Engineer: The target is the CRISPR system Cms protein Csm2 from Bacteroidota.

Target sequence: MKQTLEDMLSNGIKDLSALEDLGKDLKEIKTTQIRKFFGSMRQIQADFGNRSGEIIMLEPRLAYAKGKAKKESQPGLDKLYKSLSPLIKKIDNDKAKFDSFVRIVEAIVAYHKYYGGQE

Starting binder sequence: MDRLEFIEELLEALRKYMPINPRAVLRLMMEIREDLREDVDDAGSPEEYEDQRKAYDVFMEAFRAFLRSARARGGEEFEDFEEEEEEDEE

Analyst: All structures and binding effects here are computed, not measured.

Engineer: The first round is D35L, in the binder's second helix. What happens?

Analyst: It is predicted to impair binding. Aspartate hydrogen-bonds to the target's Q33 and Y64 and forms a salt bridge with K68. Leucine still rests against Y64 but cannot make those polar links, which probably explains the loss.

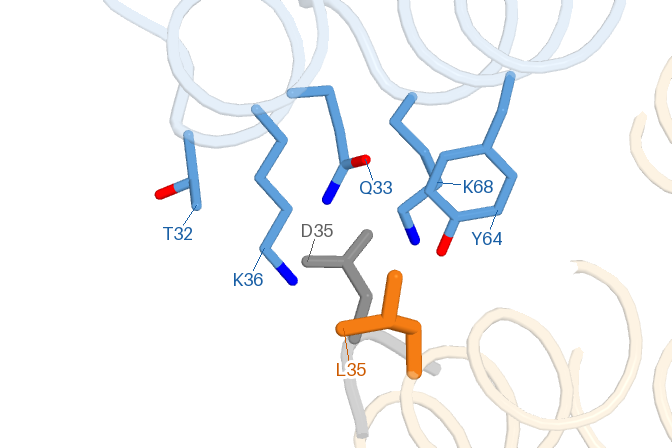
D35L near target Q33, Y64 and K68, with the old side chain gray, the new one orange and target residues blue. Throughout, dashed lines are the polar contacts of just the one model drawn; the text counts only contacts that most of the models share.

Engineer: What about Y17L, in the first helix?

Analyst: Predicted binding improves greatly, and this becomes the parent. Leucine gives up tyrosine's hydrogen bond to target E59 but keeps its contacts with I56, M57 and P60. Binder L10 also reaches target P60, and binder E31 pairs with target K36. A smaller nonpolar side chain may let the helices settle closer.

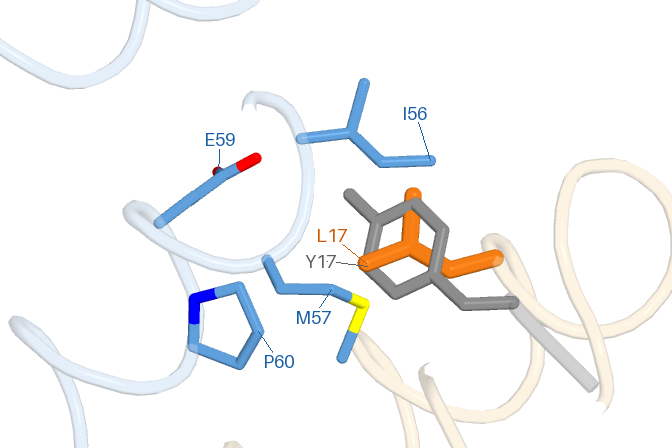
Y17L with target I56, M57, E59 and P60.

Engineer: And E31R, in the second helix?

Analyst: That is predicted to impair binding severely. Glutamate forms salt bridges with the target's K36 and R61, whereas arginine finds no lasting partner. Those positive residues likely repel it.

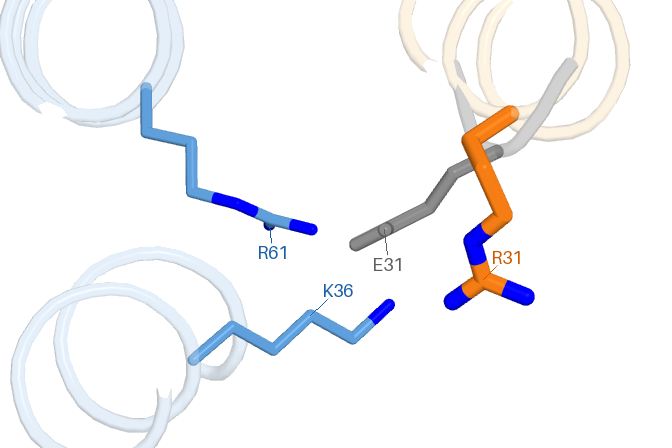
E31R with target K36 and R61.

Engineer: How does A24I fare, earlier in that helix?

Analyst: The swap is expected to impair binding sharply. Isoleucine keeps alanine's contact with target M57 and adds E54, but binder N21 loses its hydrogen bond to the backbone of target G53, and binder L17 slips off M57. The branched side chain seems to wedge the surfaces apart.

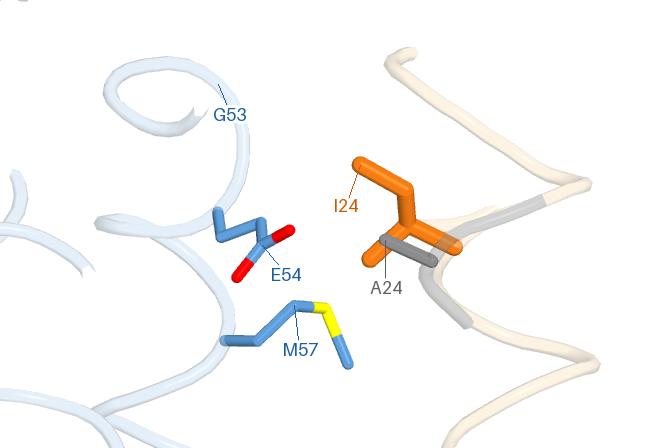
A24I with target G53, E54 and M57.

Engineer: What does L28M do, one turn along?

Analyst: Predicted binding is essentially unchanged, so the parent stays. Methionine lies against the same target residues as leucine, M57, P60 and R61, and appears to be a comparable nonpolar filler, although a few contacts lapse elsewhere.

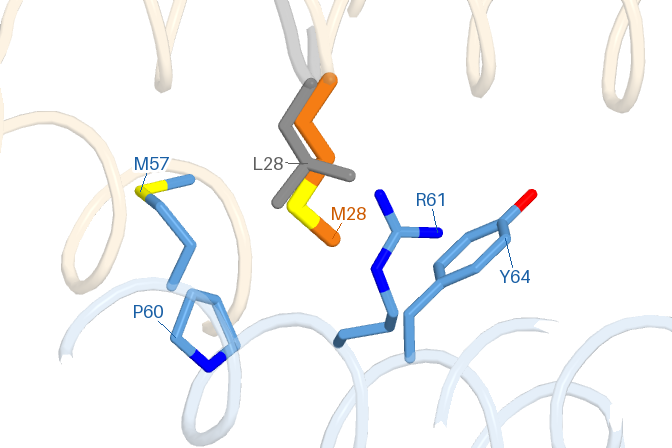
L28M with target M57, P60, R61 and Y64.

Engineer: And F6A, near the start of the first helix?

Analyst: It makes little difference to predicted binding and is not kept. Phenylalanine covers the target's Y64, G67 and K68, while alanine reaches only G67. Binder M1 picks up target K66, which might compensate, or the ring may simply contribute little.

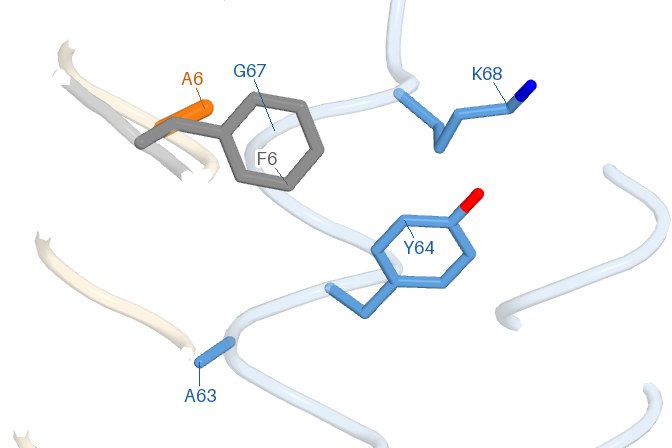
F6A with target Y64, G67 and K68.

Engineer: What comes of F6Q+L10Y+D35Y, spanning the first two helices?

Analyst: Together they are predicted to impair binding heavily. All three original residues touch target Y64, and D35 also links to Q33 and K68. The variant has no reliable placement on the target, so its contacts cannot be read and no single swap can be blamed.

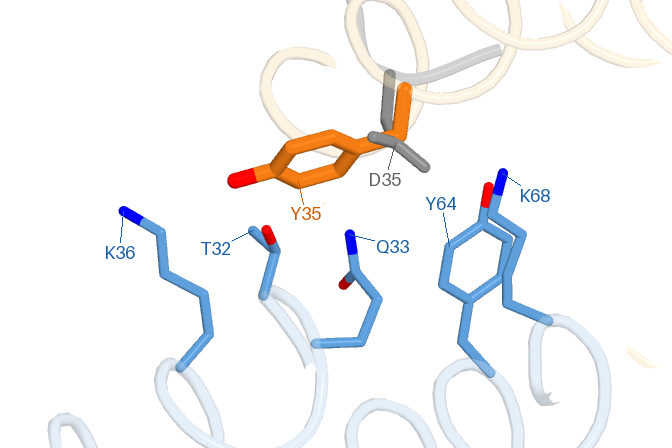
D35Y with target Q33, Y64 and K68.

Engineer: What about F6L alone?

Analyst: Binding is predicted to stay about level, and the parent stands. Leucine preserves the contacts with target Y64, G67 and K68. Alongside the alanine result, this suggests that binder position 6 does not need an aromatic ring.

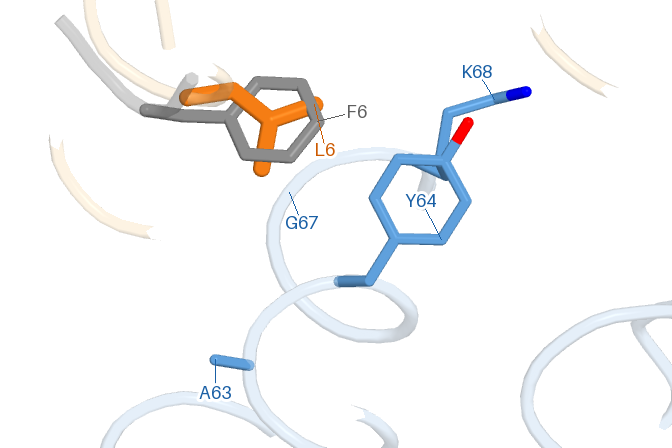
F6L with target Y64, G67 and K68.

Engineer: Back in the second helix, how does L28F do?

Analyst: It is predicted to improve binding and joins Y17L in the parent. Phenylalanine retains leucine's contacts with target M57, P60 and R61 and extends to Y64. The same peripheral contacts lapse as with methionine, so the gain plausibly comes from the broad ring filling this site more fully.

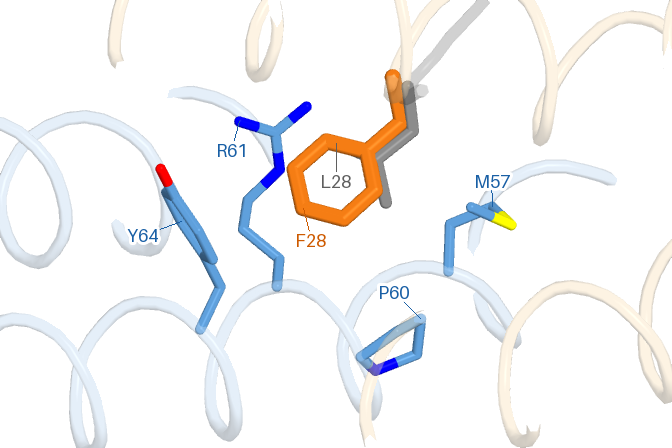
L28F with target M57, P60, R61 and Y64.

Engineer: And N21K+V25A+F28L, in the connecting loop and second helix?

Analyst: The combination is predicted to impair binding substantially. Lysine touches target G53 but lacks asparagine's hydrogen bond to its backbone. Alanine only grazes target M57, where valine sits snugly, and leucine no longer reaches Y64. F28L undoes the previous gain, but the shares of the other two swaps cannot be separated.

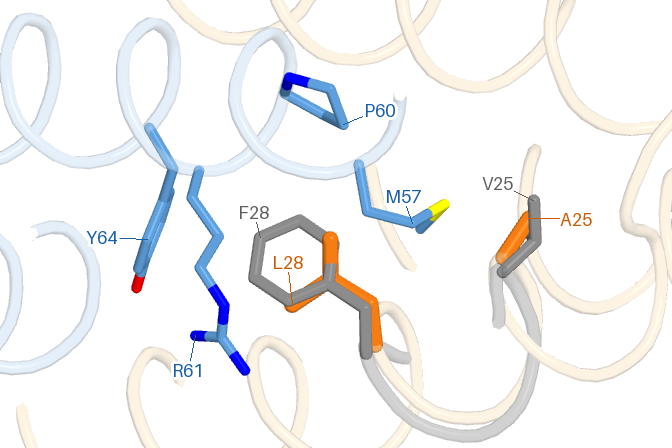
F28L and V25A with target M57, P60, R61 and Y64.

Engineer: What does D35E do?

Analyst: It is predicted to impair binding strongly, despite keeping the charge. Glutamate still hydrogen-bonds to target Y64 and rests against it, but trades the links to Q33 and K68 for a salt bridge with K36. Leucine loses those same two links, so aspartate's short reach appears to matter along with its polarity.

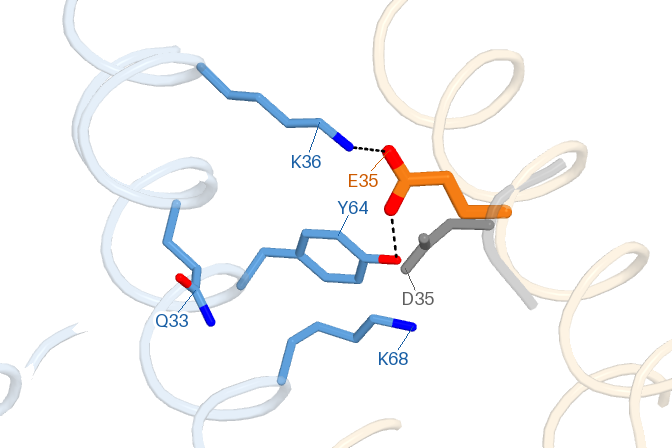
D35E with target Q33, K36, Y64 and K68.

Engineer: How about F6M+L14Y+F28Y, across the first two helices?

Analyst: These are expected to impair binding by a wide margin. Binder M6 keeps phenylalanine's partners, and Y14 still meets target P60. Binder Y28 hydrogen-bonds to target E54 and holds on to M57, but leaves P60, R61 and Y64. Its hydroxyl may draw the ring out of place, though this round does not isolate that effect.

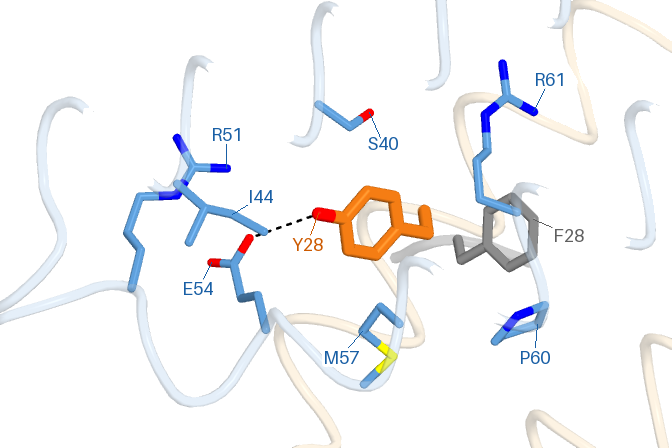
F28Y with target E54, M57, P60 and R61.

Engineer: And L14H by itself, in the first helix?

Analyst: Histidine there is predicted to impair binding. Leucine nestles against target P60, while histidine only brushes it and M57. A polar ring is probably a poorer match for that nonpolar surface.

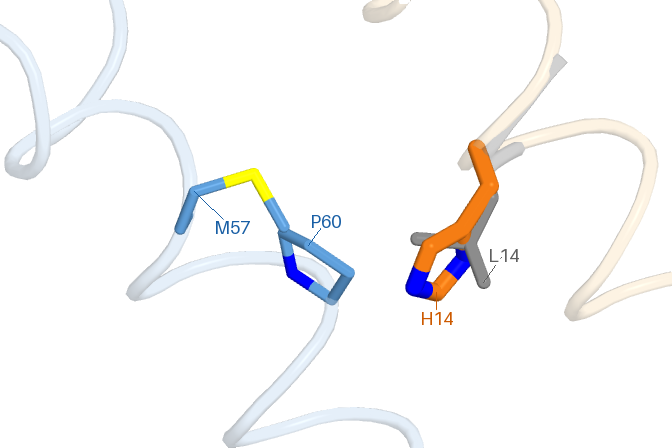
L14H with target M57 and P60.

Engineer: What about M18L, a turn further on?

Analyst: Predicted binding hardly moves, and the swap is left out. Neither side chain stays in contact with the target.

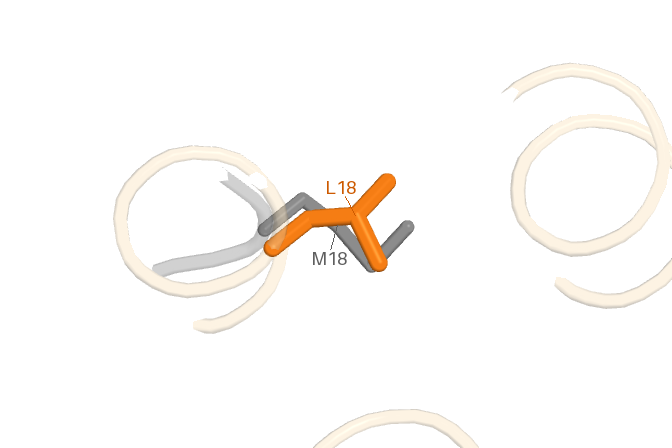
M18L, with no target residue close enough to draw.

Engineer: What happens with A13M+K16R+Q52A, in the first and third helices?

Analyst: The set is predicted to improve binding, and all three enter the parent. Methionine reaches the target's E59, P60 and A63, where alanine makes no lasting contact, and binder L10 regains P60. Positions 16 and 52 stay off the target before and after. Added packing at 13 is a plausible explanation, but that swap is not tested alone.

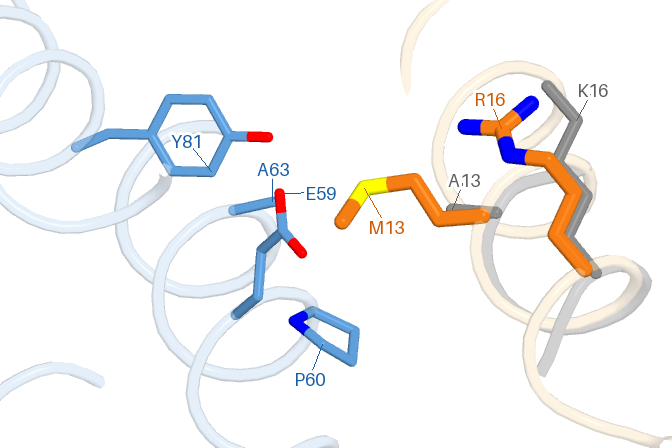
A13M and K16R with target E59, P60, A63 and Y81.

Engineer: And D51E, in the third helix?

Analyst: No appreciable change in binding is predicted, so the parent stays. Neither the shorter acid nor the longer one has a steady partner on the target.

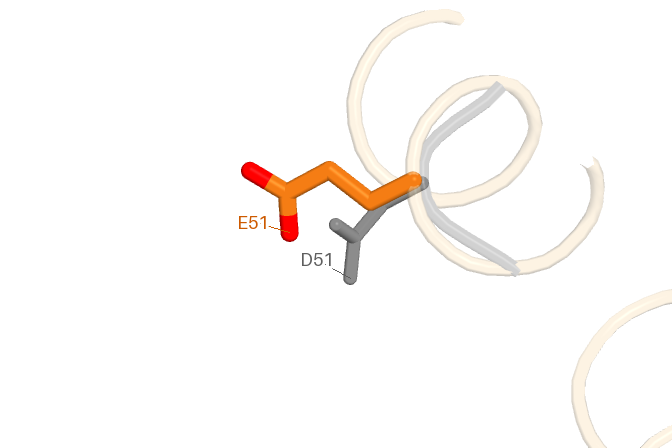
D51E, with no target residue near enough to show.

Engineer: What does R71E do, in the same helix?

Analyst: It leaves predicted binding much as it is and is not carried forward. Neither residue engages the target, which probably explains why reversing the charge matters so little here.

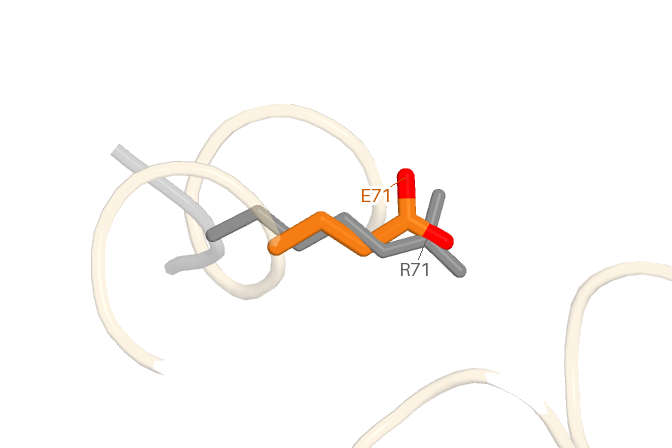
R71E, with no target residue within drawing range.

Engineer: Which design comes out best overall?

Analyst: The one carrying A13M+K16R+Y17L+L28F+Q52A. It is predicted to bind far better than the starting design, and its modelled interface is confident.

Its sequence: MDRLEFIEELLEMLRRLMPINPRAVLRFMMEIREDLREDVDDAGSPEEYEDARKAYDVFMEAFRAFLRSARARGGEEFEDFEEEEEEDEE

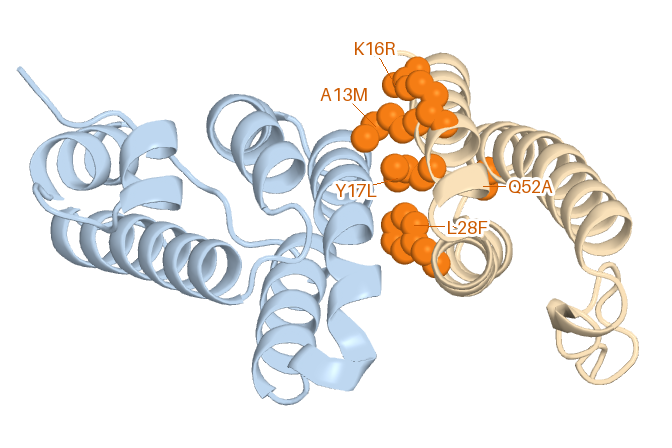
The final complex, with the target pale blue, the binder pale orange and side chains that differ from the start as orange spheres.

Engineer: So what does this target want from a binder?

Analyst: The predictions favor nonpolar cover over the target's I56, M57, P60 and Y64, supplied by the binder's first two helices. That means leucine rather than tyrosine at 17, phenylalanine at 28 and leucine at 14. Methionine at 13 appears to extend the patch, while L10, V25 and I32 also lie against it. Position 24 is best left small, with N21 nearby bonding to the backbone of target G53.

Beside that patch, they favor well-placed acids: binder E31 facing target R61, and specifically aspartate at 35, linking target Q33, Y64 and K68. Binder D39 also pairs with K68, though it is untested. Position 6 tolerates smaller nonpolar residues, and the swaps at 18, 51 and 71 are neutral.

The changes to avoid, by these predictions, are a positive charge at 31, a bulky branched residue at 24, histidine at 14, and a longer or nonpolar replacement for D35.